An arginine on an exposed strand, two places from a phenylalanine, marked the binding site on the target, a zinc-binding protein from a Candidatus Bathyarchaeota archaeon. Structures and outcomes here were computed, not measured, and the predicted effects on binding may be mistaken.

Target sequence: MSEERKVAVVACGGMDKALGSVARACAFKVVEKLKPESSVLVCIPPLVIGAKPHSEWVKKYSIITIDGCSERCATKIVAKNGGKIRGRVFIPQSAQKYGLKPKTSTDIGLEGEELAEKIAHETALLVDKILRK

Starting binder, 91 residues: SVYFVFDPEKAGKGKDAKKLEKLADKIMDLRADFYEAKMKYDSDEGKGSPKLKKKIEKLIKKLIKLLEKFRKLAEKLGVPEEYEELKAAVF

Computed backbone of the complex, before any changes:
Amino acid sequence: MSEERKVAVVACGGMDKALGSVARACAFKVVEKLKPESSVLVCIPPLVIGAKPHSEWVKKYSIITIDGCSERCATKIVAKNGGKIRGRVFIPQSAQKYGLKPKTSTDIGLEGEELAEKIAHETALLVDKILRK
Amino acid sequence: SVYFVFDPEKAGKGKDAKKLEKLADKIMDLRADFYEAKMKYDSDEGKGSPKLKKKIEKLIKKLIKLLEKFRKLAEKLGVPEEYEELKAAVF
């Protein structure tokens, strides 16, 4: 029950871009809906300052990063904190694949929600793939 | 596939394994730059821009070149499947 294998999901913290908000919506859908027993949500601020439990989860679990722009902040911050990144999701690539355009950073709109849902399902499959290895 | 799964421990512990991991990271940086440039090119503001078109073409050439370096190194290290995962994630 308590120490089962899990995957940590770390999403873009960028507040100024719609695709960053899609990344966070995707992470919530994965952790709360699709894989609630096999994933945890890691917040970047507590990770960076070393606050528990997020700093411990990054060292304990395999990690999927979900980035919303080419700065790849989630990926870079996890790497700087010694995390083992097993999956790298890049929201702009998915947006182009599905032809879906989120609205704004504070309201991603129907297309943004559809995009987050599609990526969340793909990311959930990635959680399973990582745990089978 | 629009994501990359990489287990660096499969490639071993030597200098070449570290090179493989750094190459993957660089390729993922360029993937991010490529799709961001493509998104701008497809937007109303950037549509038809020769500058963005040239940038996209340069990024594709760089990606192909680095993917080939990755393929050769992954084969040398006995992890050719990592190349297939990376290639599928980039394009």

The target's Arg88 and Phe90, with Ser70 and Arg72 on a nearby loop, faced the binder's first helix. The binder's N-terminal loop reached the target's Arg86 and Leu126, and its third helix met Gln93 and Lys129. Each step made substitutions in the incumbent, the best binder so far, and was compared with it.

Step 1, V90I, enlarged a valine in the binder's third helix that only grazed the target's Gln93. The change was predicted to be neutral. The backbone of Ile90 hydrogen-bonded to Gln93, but the extra carbon apparently offered little, and valine stayed.

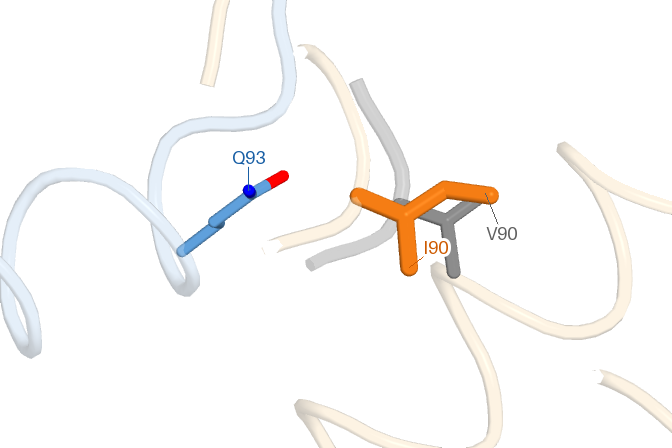
V90I beside the target's Gln93, with the old side chain gray, the new one orange and target residues blue. The close-ups each come from a single predicted structure, whose polar contacts are dashed; the description keeps to bonds found in a majority of the models.

Step 2, V90P, replaced the same peripheral valine. Computed binding went down. Pro90 made no lasting target contact, and the binder lost its Tyr35 hydrogen bond to Gln96 and Glu85 salt bridge to Lys129. Proline lacks a backbone NH and may have distorted the end of the helix.

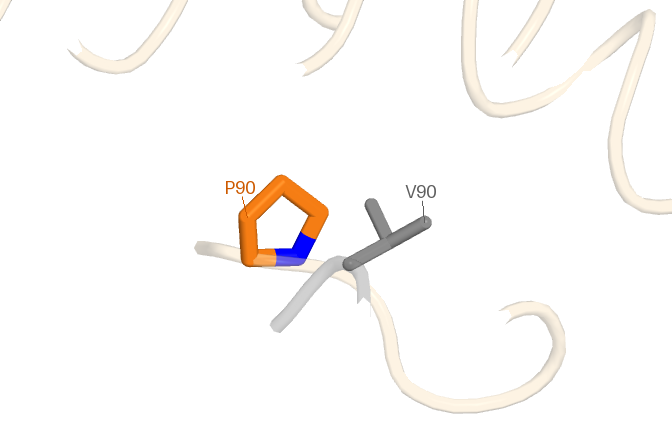
V90P, with the old binder laid onto the new pose and no target residue close enough to draw.

Step 3, D25M, removed a first-helix aspartate that formed a salt bridge with the target's Arg88. The design ranked far higher and became the incumbent. Met25 lay against Ile85 and Arg88, its backbone hydrogen-bonded to Arg88, and the binder's Ser1 gained contact with Ser94. An arginine has a long hydrocarbon stem as well as a charge, and a longer, uncharged partner probably fitted better here.

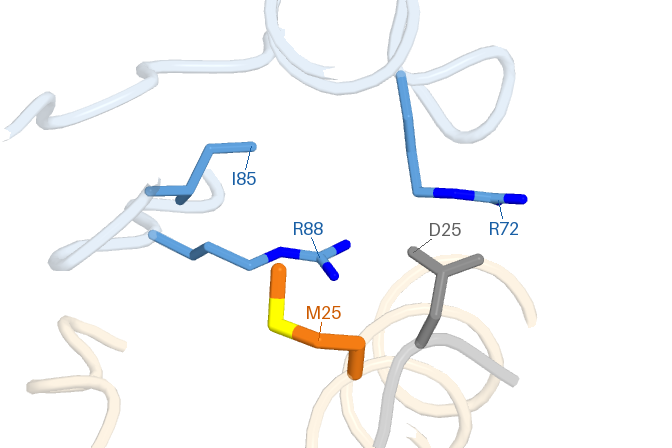
D25M with the target's Arg72, Ile85 and Arg88.

Step 4, F4Q, altered a loop phenylalanine that in the new incumbent touched the target's Arg86, Leu126, Lys129 and Ile130. It was predicted to be harmless but was not kept. Gln4 touched only Leu126, while the binder's Val5 reached Gly87 and Asp7 paired with Arg86, so the loop may have compensated by rearranging.

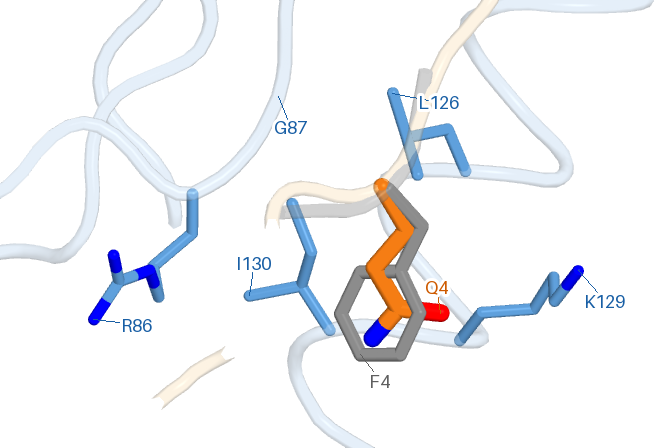
F4Q with the target's Arg86, Gly87, Leu126, Lys129 and Ile130.

In step 5, R31H, the first-helix arginine being replaced touched and hydrogen-bonded to the target's Gln93. The variant ranked lower. His31 kept both interactions, but the binder's Tyr35 left Phe90 and Ser1 rearranged its bonds. The cost may have come from these indirect shifts.

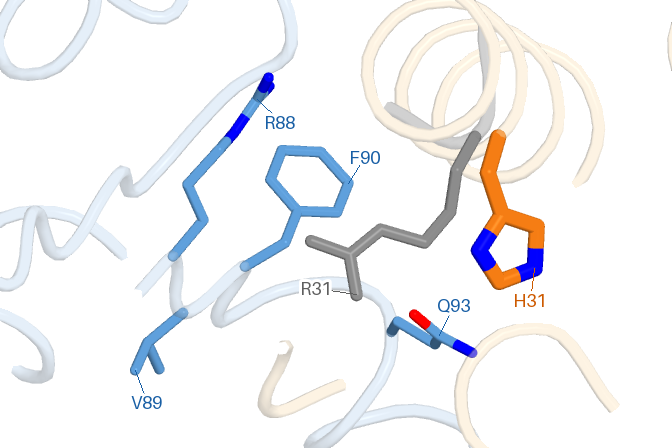
R31H with the target's Arg88, Val89, Phe90 and Gln93.

Step 6 was V5E/V90S. The binder's Val5 rested on the target's Ile85, Arg86 and Arg88 and shared backbone hydrogen bonds with Arg86, while Val90 brushed Gln93. The pair was predicted to be strongly deleterious. Glu5 formed salt bridges with Arg86 and Lys129 but lost the backbone pairing, and Ser90 had no stable partner. The charge may have drawn the loop off the strand, although the two effects were not separated.

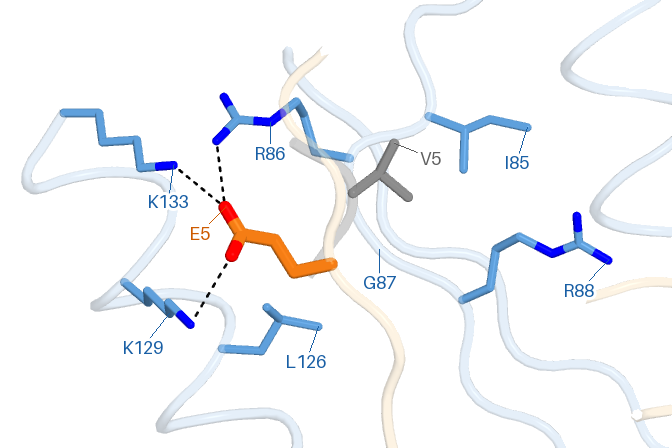
V5E with target residues including Arg86, Arg88, Leu126 and Lys129.

Step 7, M28Y/D29Y, changed the binder's Met28, which leaned on the target's Arg88, and Asp29, which formed salt bridges with Arg72 and Arg88. The design ranked far lower, and no reliable pose emerged. Two large rings may have crowded the arginines while removing a countercharge, but neither could be blamed individually.

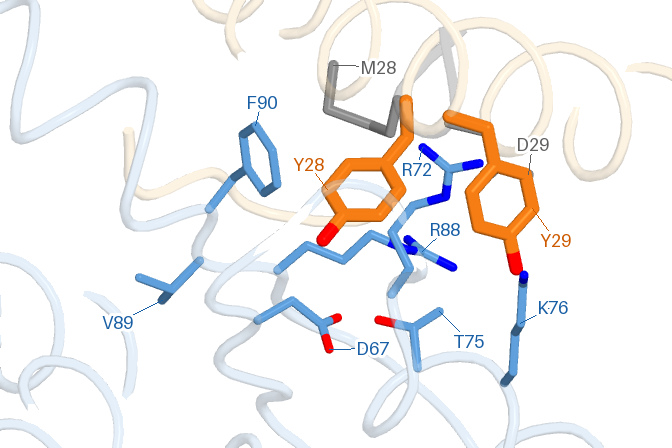
M28Y/D29Y with target residues including Arg72, Arg88 and Phe90.

Step 8, A32Y, enlarged a first-helix alanine nestled against the target's Ser70, Arg72 and Phe90. This was computed to be unfavorable. Tyr32 kept those neighbors and hydrogen-bonded to Arg88, but the binder's Met25 lost its Ile85 contact and its bond to Arg88, and Asp33 lost a salt bridge to Arg72. The ring probably needed more room than was available.

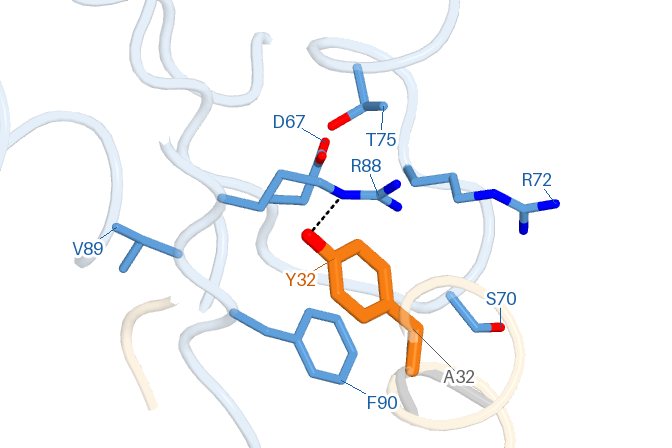
A32Y with target residues including Ser70, Arg72, Arg88 and Phe90.

Step 9, E85D, shortened the third-helix glutamate paired with the target's Lys129. The ranking hardly moved, and glutamate stayed. Asp85 made no persistent contact, suggesting that this salt bridge contributed little.

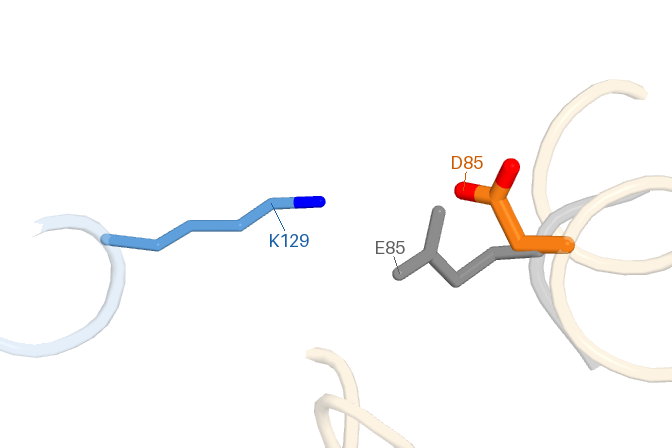
E85D with the target's Lys129.

Step 10, A32M, returned to the alanine beside the target's Ser70, Arg72 and Phe90. Computed binding fell sharply. Met32 touched the same residues, but the binder's Tyr35 came away from Phe90. As with tyrosine, bulk at this position seemed to displace neighboring contacts.

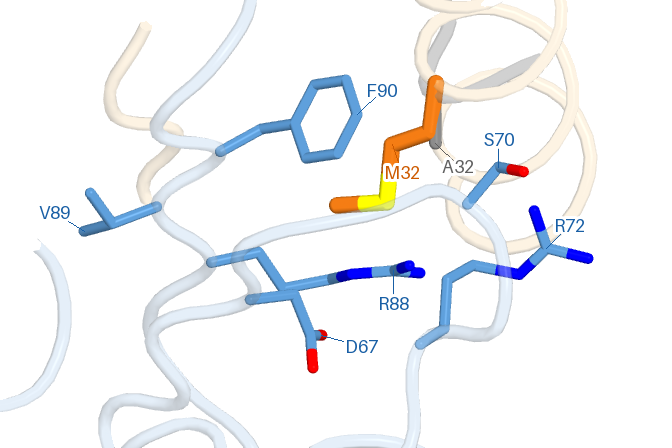
A32M with target residues including Ser70, Arg72, Arg88 and Phe90.

Step 11, A32D/Y35W, changed that alanine together with the binder's Tyr35, which lay on the target's Phe90 and Gln93 and hydrogen-bonded through its backbone to Gln96. The pair was predicted to be beneficial and gave a new incumbent. Asp32 bridged Arg72 and Arg88 while still touching Phe90, and Trp35 spread over Phe90, Gln93 and Gln96. The binder's Tyr3 also engaged Val89 and Glu122. A short acid plausibly suited the space between the arginines, and a broad ring the adjoining surface, though their shares of the gain were unknown.

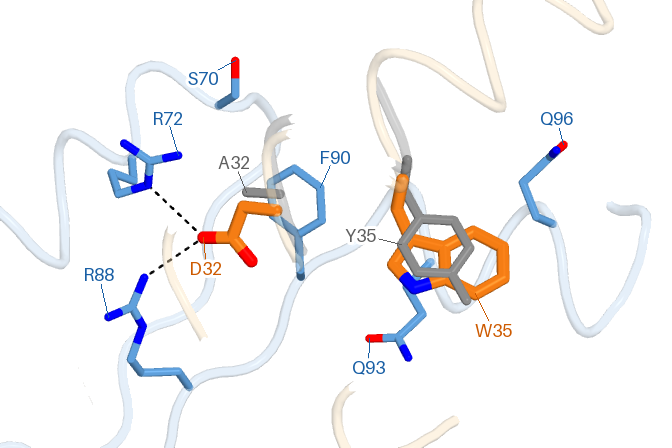
A32D/Y35W with the target's Ser70, Arg72, Arg88, Phe90, Gln93 and Gln96.

Step 12 was E36D/E85V. The binder's Glu36 touched the target's Phe90 and hydrogen-bonded to the side chain and backbone of Ser70, while Glu85 paired with Lys129. The result was computed to be highly unfavorable. Asp36 abandoned Ser70 for Arg72, and Val85 found no regular partner. Either the lost hydrogen bonds or a β-branched residue disturbing the third helix could have contributed.

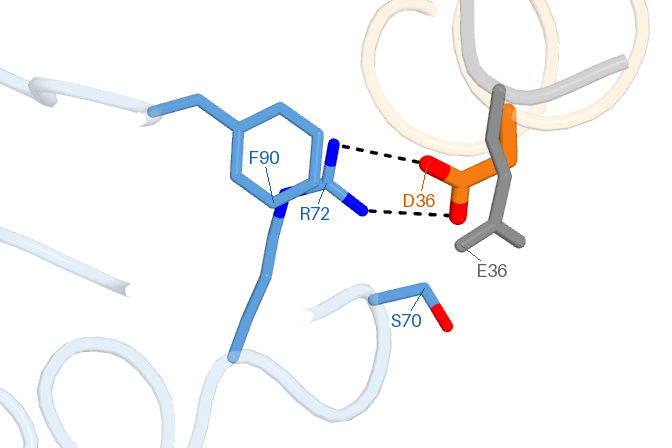
E36D with the target's Ser70, Arg72 and Phe90, the old binder laid onto the new pose.

Step 13 tried E85D in the updated incumbent, where the glutamate still paired with the target's Lys129. It was again predicted to be neutral and was not adopted. Asp85 scarcely reached the lysine, so loss of this bridge alone seemed unlikely to explain step 12.

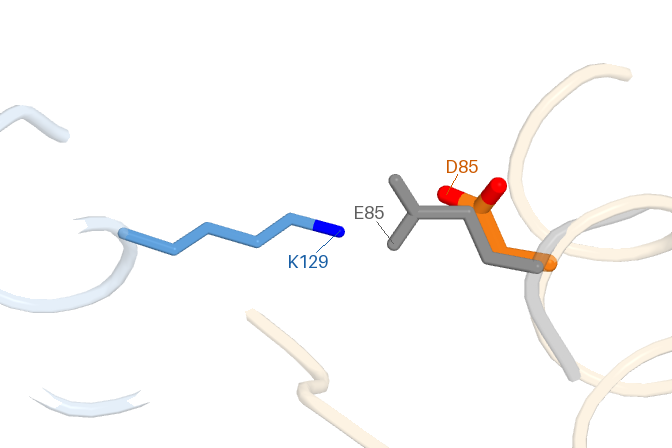
E85D beside the target's Lys129.

Step 14, W35L, replaced the tryptophan covering the target's Phe90, Gln93 and Gln96. It was predicted to be harmful. Leu35 no longer reached Gln96, the pose shifted, and the binder's Tyr3 lost Val89 and Glu122. The broad ring had probably helped to seat the helix.

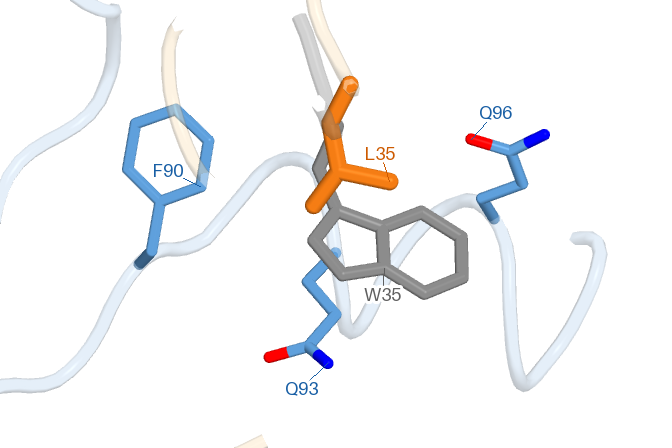
W35L with the target's Phe90, Gln93 and Gln96.

Step 15, M25F/R31Y, changed the binder's Met25, on the target's Ile85 and Arg88, and Arg31, which hydrogen-bonded to Gln93 and the backbone of Arg88 despite the nearby like charge. Computed binding went down steeply. Phe25 kept its packing but lost the backbone bond to Arg88, Tyr31 only skimmed Gln93, and the binder moved. Losing the arginine's bonds was a plausible cause, but the phenylalanine may have contributed too.

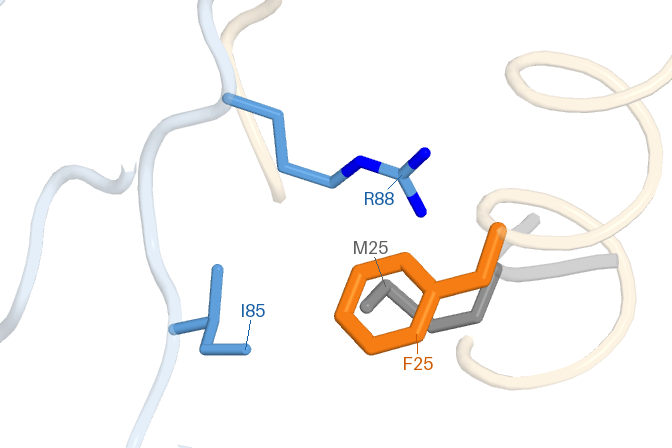
M25F with the target's Ile85 and Arg88.

Step 16, M25Q, exchanged the same methionine, against the target's Ile85 and Arg88, for a polar residue of similar length. The two designs ranked about equally, so methionine stayed. Gln25 lost the packing but bonded to Arg88 through both backbone and side chain. A flexible, uncharged residue therefore seemed sufficient, whether hydrophobic or not.

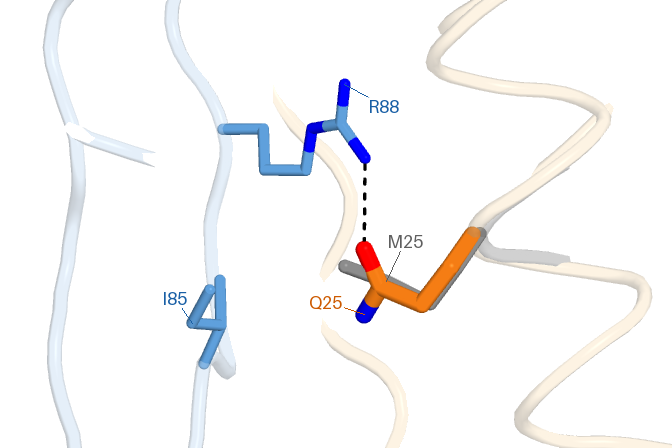
M25Q with the target's Ile85 and Arg88.

Step 17, K10S/E36D, combined a change at the binder's Lys10, which had no steady partner, with shortening of Glu36, on the target's Ser70 and Phe90. The pair was predicted to be harmless and was not carried forward. Ser10 remained free, and this time Asp36 kept a hydrogen bond to Ser70. Aspartate could thus be tolerated, which pointed to Val85, or its combination with Asp36, as the problem in step 12.

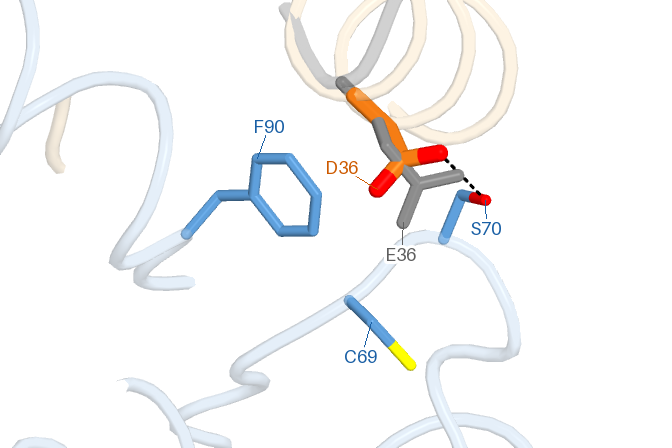
E36D with the target's Cys69, Ser70 and Phe90.

Step 18, E21S, replaced a first-helix glutamate that had no consistent target contact. The design ranked higher and became the incumbent. Ser21 made no such contact either. Elsewhere, the binder's Tyr3, Val5 and Phe6 gained contacts with Lys129, Lys133 and Arg86, respectively, while Met25 left Ile85. The loop had apparently resettled, but the contacts did not explain why.

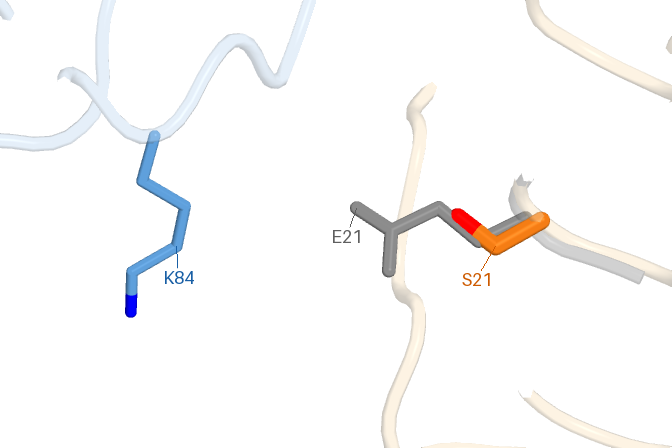
E21S with the target's Lys84.

This design was the best overall. It carried E21S, D25M, A32D and Y35W, ranked far above the start, and had a confidently predicted interface.

Final binder: SVYFVFDPEKAGKGKDAKKLSKLAMKIMDLRDDFWEAKMKYDSDEGKGSPKLKKKIEKLIKKLIKLLEKFRKLAEKLGVPEEYEELKAAVF

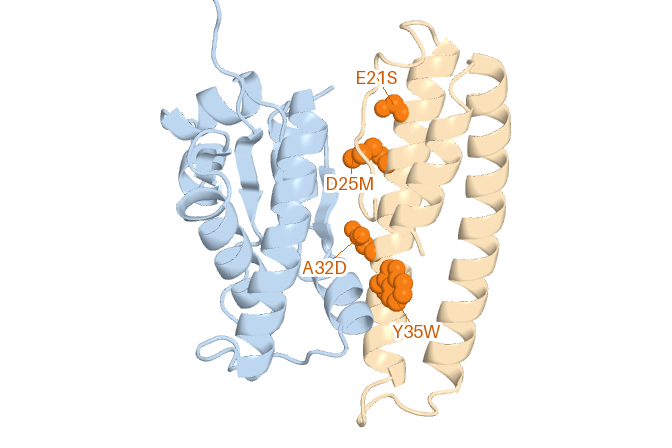
The final complex, with the target pale blue, the binder pale orange and side chains that differ from the start as orange spheres.

The predictions favored a binder whose first helix served both the target's arginines and the surface around Phe90. Short acids at binder positions 29 and 32 paired with Arg72 and Arg88, while position 25 preferred a flexible, uncharged methionine or glutamine to aspartate. Arginine at 31 bonded to Gln93 and the Arg88 backbone, a broad aromatic ring at 35 covered Phe90, Gln93 and Gln96, and an acid at 36 held Ser70. Serine was favored over glutamate at 21, and the N-terminal loop added backbone pairing with Arg86 and packing near Leu126 and Ile130. The Lys129 salt bridge and the ring at position 4 appeared dispensable.

The predictions argued against bulk at binder position 32, histidine at 31, leucine at 35 and proline at 90. They also disfavored V5E/V90S, M28Y/D29Y, M25F/R31Y and E36D/E85V, though only as pairs. On this basic surface, an acid was favored where it fitted between the arginines without displacing the packing and hydrogen bonds around it.